Q: How does a small protein grip a surface where leucines and aromatic rings lie among amides, charges and exposed backbone? That is the problem at this site on a nuclear transport factor 2-like protein from Comatulida, faced here by a 65-residue minibinder.

The target, possibly one domain of a larger protein: MTAANPDPSQLLAQQFTGYFYEKFQSNREQLAPLFEETSTMTFEGACFKGREQIMAKLMSLPMNMQRILSTADCQALDNTFFIVFIVGQVKSDDDHPHGFAETFLLKNVNGQISIMNSFFRLILHNV

The starting binder: SLSSEQRRRMERLLSQFEGALRNFENEKKYYEENGPEDEKDYEAVKDQIEFRKGLIDLIKERLAQ

Computed backbone of the complex, before any changes:
Amino acid sequence: MTAANPDPSQLLAQQFTGYFYEKFQSNREQLAPLFEETSTMTFEGACFKGREQIMAKLMSLPMNMQRILSTADCQALDNTFFIVFIVGQVKSDDDHPHGFAETFLLKNVNGQISIMNSFFRLILHNV
Amino acid sequence: SLSSEQRRRMERLLSQFEGALRNFENEKKYYEENGPEDEKDYEAVKDQIEFRKGLIDLIKERLAQ
């Protein structure tokens, strides 16, 4: 087995996920510019469309909710669109950490990054 | 040990982020000289600069290998 060289999309994914999770925890409203009017988020099966609905949902989540571990995979679909798949753990308050999976479809236009689609699911041991 | 194609994609991404960084730095300078209408706009542009600088540094580090 030869070690794989990191693809440029992996560097973008690393930087994006670091930015996203840090702002989600520390200054969540700063995520709003990442979403477009046509952006869609599916959160635990519920659909939210557009910046207003998406941000309302994100702001409704516990303020002490944080992602403490994550691993990201990324594939460039073309020069503009990237799929990021993340698995990790989230924790809030005194609860045990829970697994989660999250997917983003990112659009990069001349260094401007937006989230076109996202999916978030908690991963429960008994499921 | 980047392939030729990987290097070209790295350089393209670098160019895009460097261009975006220049635009955000100009916007930040404008706010510093004229005042932002909303302080959130100034904070947002500083965040955008930091994000771009981080990726630019990672790409430059990789290209230097």

A: The binder's two helices have to cover the greasy patches while leaving polar groups a partner or access to water. All structures and changes in binding here are predictions, with none measured. Each step mutates the incumbent, meaning the best design so far.

Q: The binder's Phe24, in helix 1, grazes the target's Gln112. If F24H goes in, is the predicted complex more or less stable?

A: About equally stable, so the incumbent stays. Histidine forms a hydrogen bond to Gln112, which may only repay the cost of taking both polar groups out of water.

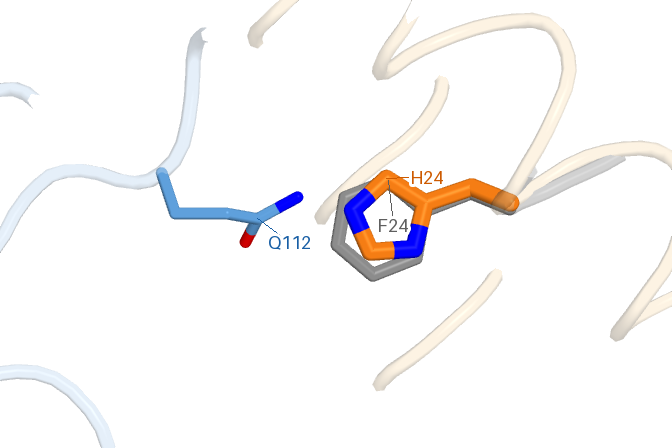
F24H beside the target's Gln112, with the old side chain gray, the new one orange and target residues blue. Each close-up shows one of several predicted models, with close polar atoms joined by dashes; some don't hold up in repeat predictions, and the text doesn't count them.

Q: In helix 2, the binder's Glu50 has only a faint contact with the target's Gln15. Is E50Y expected to increase affinity?

A: No; a large decrease is expected. The variant cannot be placed reliably on the target, and the old contact is too slight to explain why.

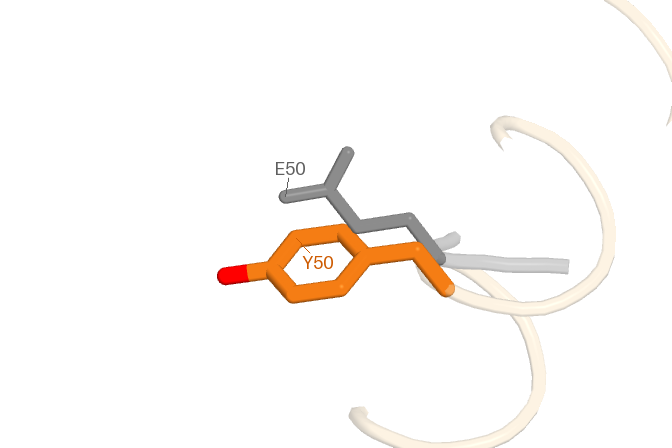
E50Y, with no target residue near enough to draw.

Q: The binder's Arg12 rests against the target's Asn79, and its Phe17 against Gly111 and Ile113. Is R12Q+F17Q predicted to be a stronger binder than the incumbent?

A: No, weaker, with an uncertain binding arrangement. Replacing a ring with an amide plausibly spoils the nonpolar contact with Ile113, but either mutation could be responsible.

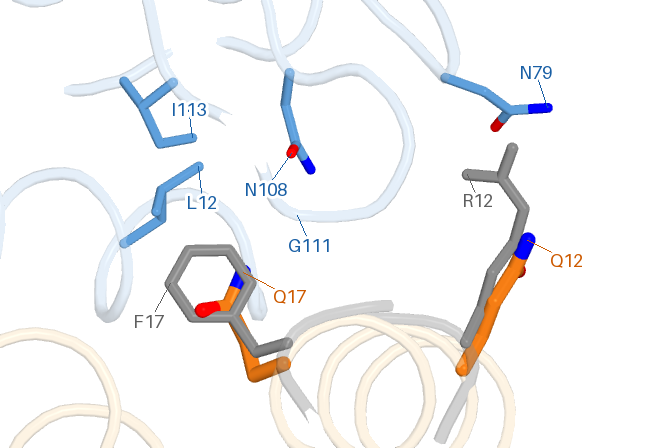
R12Q+F17Q with the target's Leu12, Asn79, Asn108, Gly111 and Ile113.

Q: Leu58, in binder helix 2, just reaches the target's Leu11 and Gln15. With L58F, is the modelled complex more or less stable?

A: Much less stable, and no dependable docking emerges. A light contact need not mean spare room: the broad, rigid ring may not fit.

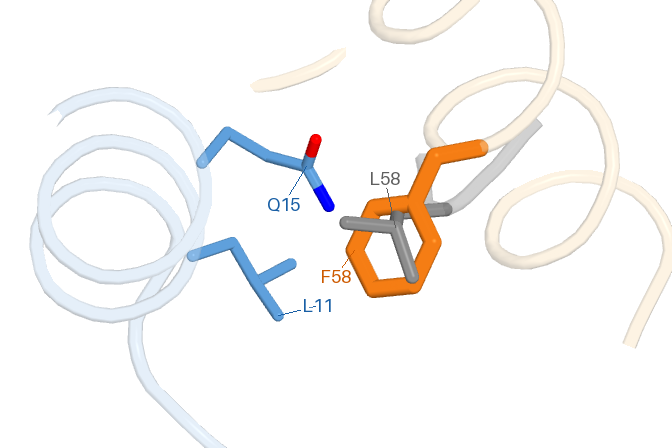
L58F near the target's Leu11 and Gln15.

Q: Leu13, in binder helix 1, skims the target's Pro8, Leu12 and Asn108. Is L13M expected to increase affinity?

A: Yes, a large increase is expected, and this becomes the incumbent. Met13 settles against the target's Pro8, Leu12 and Phe82, while the binder's Phe17 gains contact with Asn108. Methionine's longer, unbranched chain probably reaches nonpolar surface that leucine could not.

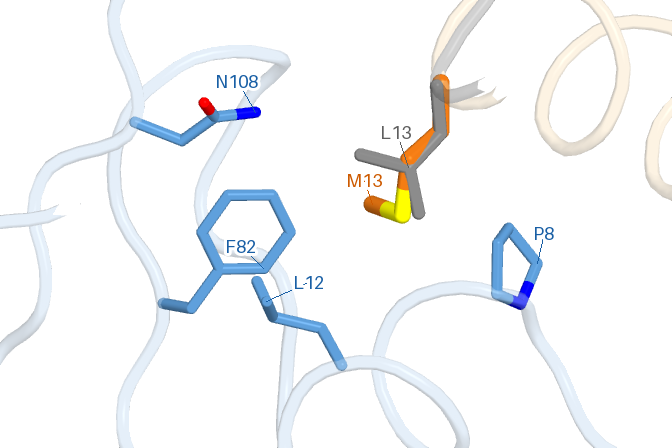
L13M among the target's Pro8, Leu12, Phe82 and Asn108.

Q: Asp47, in binder helix 2, forms a salt bridge with the target's Lys23. Is the D47V variant predicted to bind more strongly than the incumbent?

A: No, far more weakly. The binder shifts, putting Val47 against the target's Tyr19, Pro33 and Leu34 and pairing its own Glu50 with Lys23. Its Arg12 leaves the target's Asn79, and its Met13 leaves Leu12 and Phe82. The original charge pair seems to help hold the helices in register.

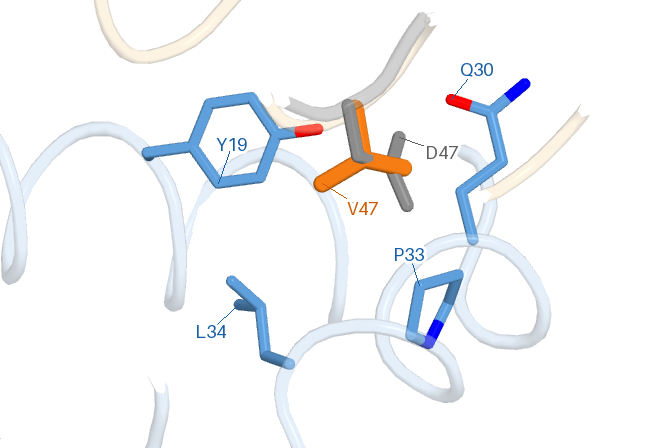
D47V with the target's Tyr19, Gln30, Pro33 and Leu34, the old binder laid onto the new pose.

Q: The binder's Leu58 now brushes the target's Leu11, Gln14 and Gln15. Does L58Y make the computed complex more or less stable?

A: Much less stable, with no trustworthy placement. Tyrosine fares like phenylalanine, which suggests that the ring itself is the difficulty.

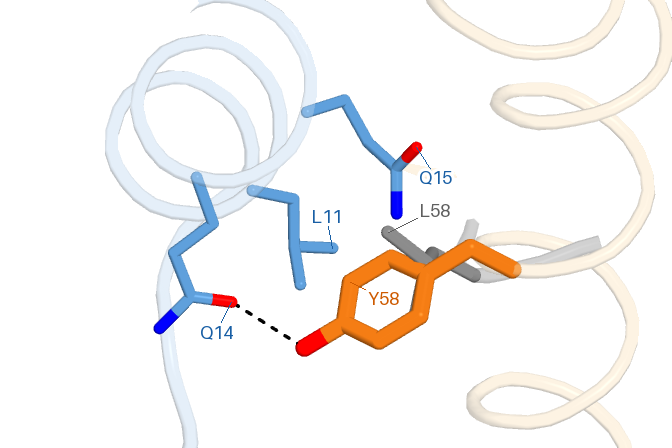
L58Y near the target's Leu11, Gln14 and Gln15.

Q: The binder's Gln16 hydrogen-bonds to the target's Asn108 and lies against Asn110, while its terminal Gln65 hardly meets Asn5. Is Q16Y+Q65H expected to increase affinity?

A: No; a large decrease is expected, and the docking is unresolved. Losing the hydrogen bond to Asn108 is the likelier cause, although the two mutations are not separated.

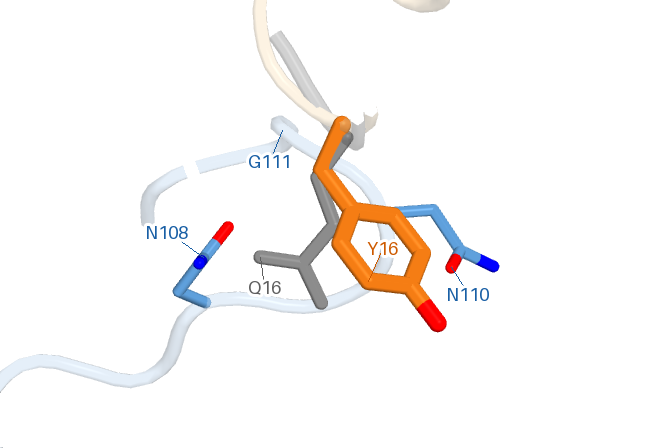
Q16Y by the target's Asn108, Asn110 and Gly111, the variant laid onto the earlier design's pose.

Q: In this incumbent, the binder's Phe24 sits firmly against the target's Gln112. Is F24L predicted to give a stronger binder?

A: No, a weaker one. Leucine keeps no lasting contact with the target. Since histidine was tolerated, a flat ring may be what suits Gln112.

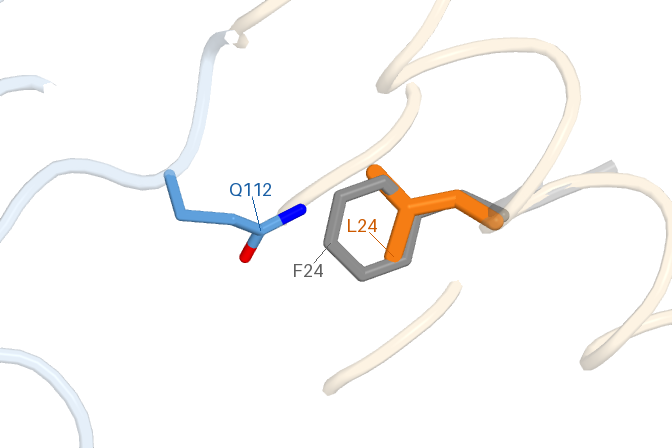
F24L beside the target's Gln112.

Q: Ala44, in binder helix 2, lightly touches the target's Gln30. If A44S goes in, is the predicted complex more or less stable?

A: More stable, and it joins L13M in the incumbent. Ser44 only grazes the target's Gln30 and Pro33, and the binder's distant Met10 gains contact with Asp7. A hydroxyl may suit this polar rim, but the contacts do not really explain the gain.

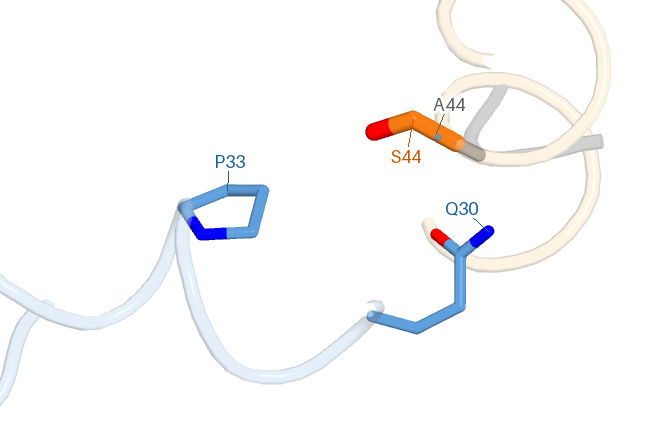
A44S near the target's Gln30 and Pro33.

Q: With Ser44 in place, the binder's Asp47 still pairs with the target's Lys23. Is D47V expected to increase affinity in this setting?

A: No; a large decrease is expected again, this time without a credible bound arrangement. Valine cannot answer lysine's charge, and it also favors helices poorly, so both effects may contribute.

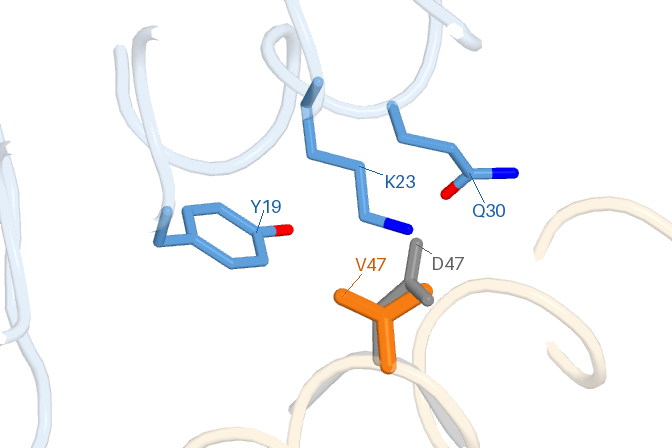
D47V with the target's Tyr19, Lys23 and Gln30, the variant laid onto the earlier design's pose.

Q: Gln48, in binder helix 2, makes glancing contact with the target's Tyr19. Is Q48L predicted to bind more strongly than the incumbent?

A: No, far more weakly. Leucine finds no persistent partner on the target, so a nearby aromatic ring does not guarantee a hydrophobic contact. The size of the drop is unexplained.

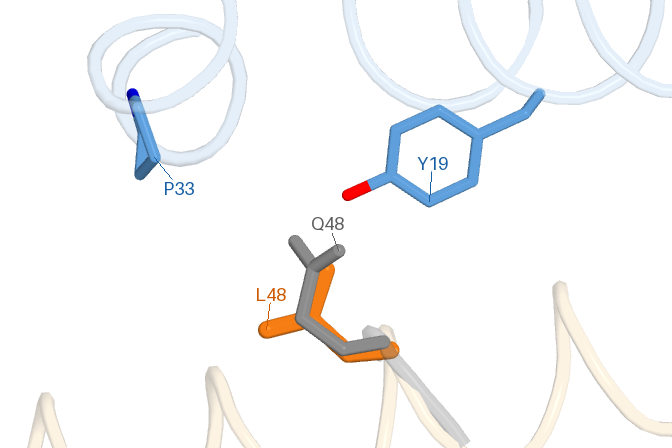
Q48L near the target's Tyr19 and Pro33.

Q: The binder's Gln16 retains its hydrogen bond to the target's Asn108 and its contact with Asn110. With Q16N, is the modelled complex more or less stable?

A: Much less stable, and the binder's position becomes uncertain. Asparagine offers the same amide on a chain one carbon shorter, so reach probably matters as well as chemistry.

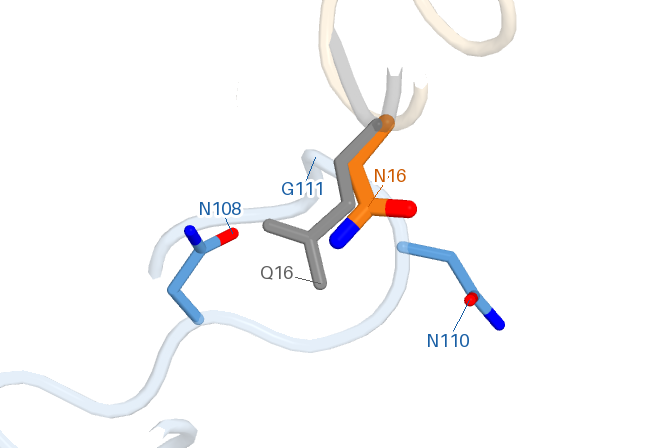
Q16N by the target's Asn108, Asn110 and Gly111.

Q: Arg52, in binder helix 2, hydrogen-bonds to the backbone of the target's Gly111. Is R52Y expected to increase affinity?

A: No; a large decrease is expected. Tyr52 lies against the target's Gly111 and Ile113 and hydrogen-bonds to the backbone of both. However, the binder's Met10, Arg12 and Met13 lose the target's Leu11, Asn79 and Leu12, respectively. The ring may win its local contacts by displacing helix 1.

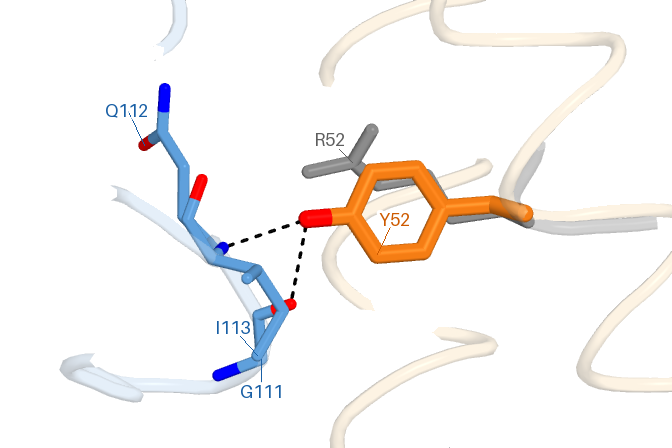
R52Y with the target's Gly111, Gln112 and Ile113.

Q: The binder's Leu55 nestles against the target's Leu11, Leu12 and Gln15. Is the L55H variant predicted to be stronger than the incumbent?

A: No, far weaker. Histidine keeps the same neighbors, but the binder's Met10, Met13 and Phe17 lose the target's Asp7, Pro8 and Asn108, respectively. Burying a polar ring against leucines is probably costly.

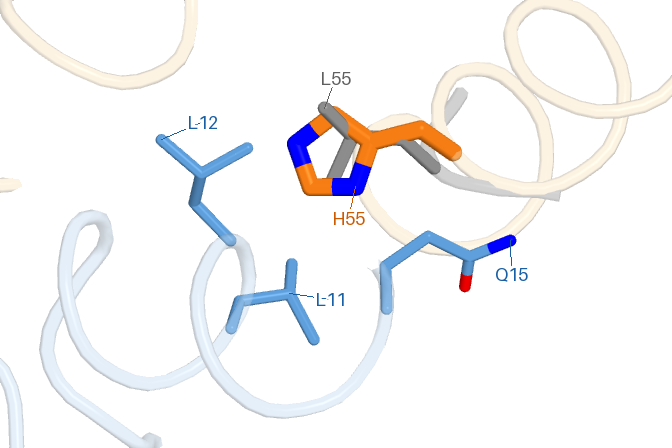
L55H against the target's Leu11, Leu12 and Gln15.

Q: Near the end of helix 2, the binder's Arg62 leans on the target's Pro6. Does R62I make the computed complex more or less stable?

A: Less stable. Isoleucine still meets Pro6, and the binder's Leu58 closes on the target's Gln15, but its Met10, Met13 and Phe17 lose Asp7, Phe82 and Asn108, respectively. A long side chain with a polar tip may better suit this loop.

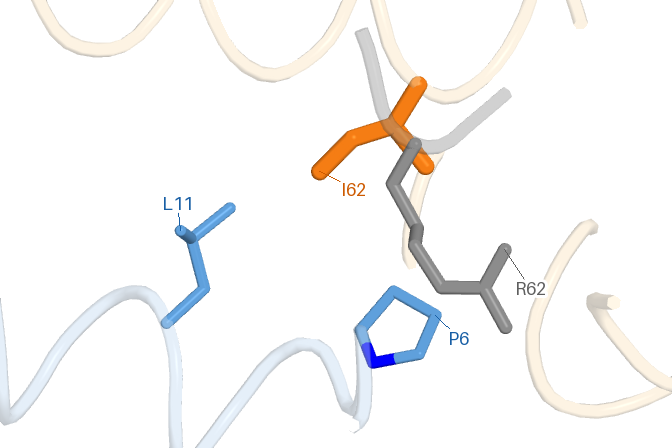
R62I near the target's Pro6 and Leu11.

Q: The binder's Met10 covers the target's Pro6, Asp7, Pro8 and Leu11, while its Leu58 only skims Leu11, Gln14 and Gln15. Is M10A+L58M expected to increase affinity?

A: Yes, an increase is expected, and both mutations enter the incumbent. Ala10 keeps only the target's Pro8, while Met58 fits against Leu11 and Gln15. The binder's Leu2 and Gln6 gain Pro8, its Arg9 trades Pro8 for Ala76, and its Met13 gives up Leu12 and Phe82. Alanine may let helix 1 reseat while flexible methionine fits where rings did not, but neither can take the credit alone.

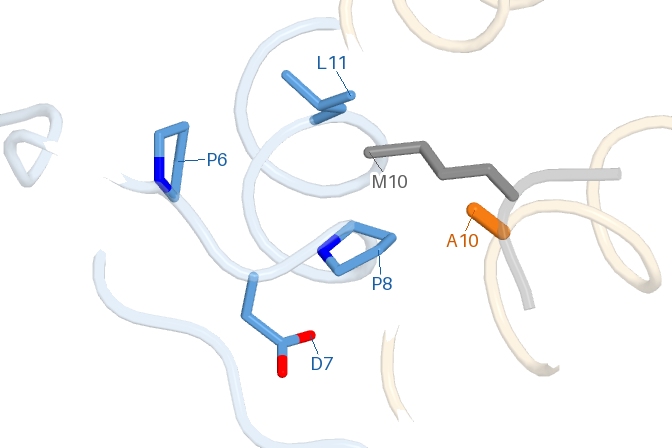
M10A with the target's Pro6, Asp7, Pro8 and Leu11.

Q: The binder's Phe24 still rests against the target's Gln112, and its Glu50 scarcely reaches Gln15. Is F24L+E50Q predicted to bind more strongly than the incumbent?

A: No, more weakly. Leu24 again loses touch with the target, and Gln50 remains marginal. The binder's Arg62 gains the target's Leu11, while its Arg9 loses Ala76. F24L was unfavorable alone and could account for this, leaving the effect of E50Q unknown.

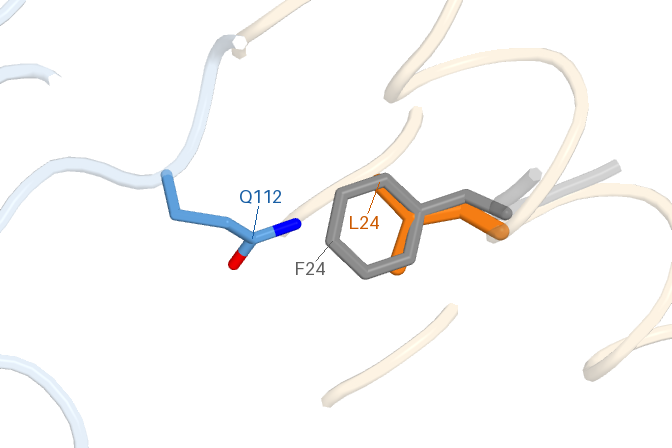
F24L beside the target's Gln112.

Q: The binder's Gln16 engages the target's Asn108 and Asn110, and its Ala20 sits against Gly111. If Q16E+A20G goes in, is the predicted complex more or less stable?

A: Less stable. Glu16 preserves the hydrogen bond to Asn108 and the contact with Asn110, and the binder's Phe51 gains the target's Ile113, but Gly20 no longer holds Gly111. Glycine removes a methyl group and tends to loosen helices, though glutamate's added charge could also be costly.

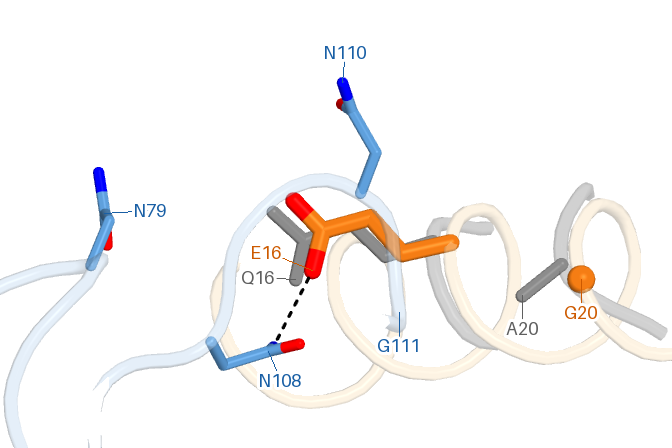
Q16E+A20G with the target's Asn79, Asn108, Asn110 and Gly111.

Q: Which design is best overall?

A: The one carrying M10A+L13M+A44S+L58M. It is predicted to bind far better than the start, with a confidently modelled interface.

Its sequence: SLSSEQRRRAERMLSQFEGALRNFENEKKYYEENGPEDEKDYESVKDQIEFRKGLIDMIKERLAQ

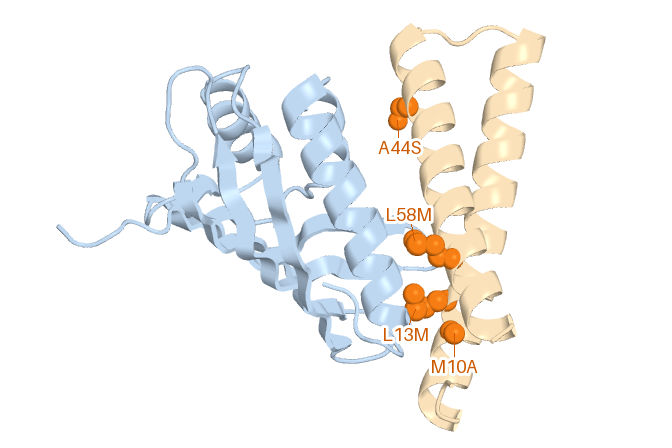
The final complex, with the target pale blue, the binder pale orange and side chains that differ from the start as orange spheres.

Q: What does this target want from a binder?

A: The predictions favor a nonpolar center built from well-fitting side chains. The binder's Leu55 covers the target's Leu11 and Leu12, its Phe17 meets Gly111 and Ile113, and its Phe51, never varied, lies against Gln15, Phe16 and Tyr19. Flexible methionine is favored at binder position 13, beside the target's Pro8, and at 58 when accompanied by alanine at 10.

Around that center, they favor polar groups with the right reach: the binder's Asp47 for the target's Lys23, Gln16 for Asn108, Arg52 for the Gly111 backbone and Arg62 for the Pro6 backbone. A ring at binder position 24 and serine at 44 suit the edges, and alanine at 20 is worth keeping, though its role is not isolated.

They argue against aromatic rings at binder positions 50, 52 and 58, histidine at 55, a shorter amide at 16, and aliphatic replacements at 24, 47, 48 and 62. A new local contact is a poor bargain when it unseats the rest of the interface.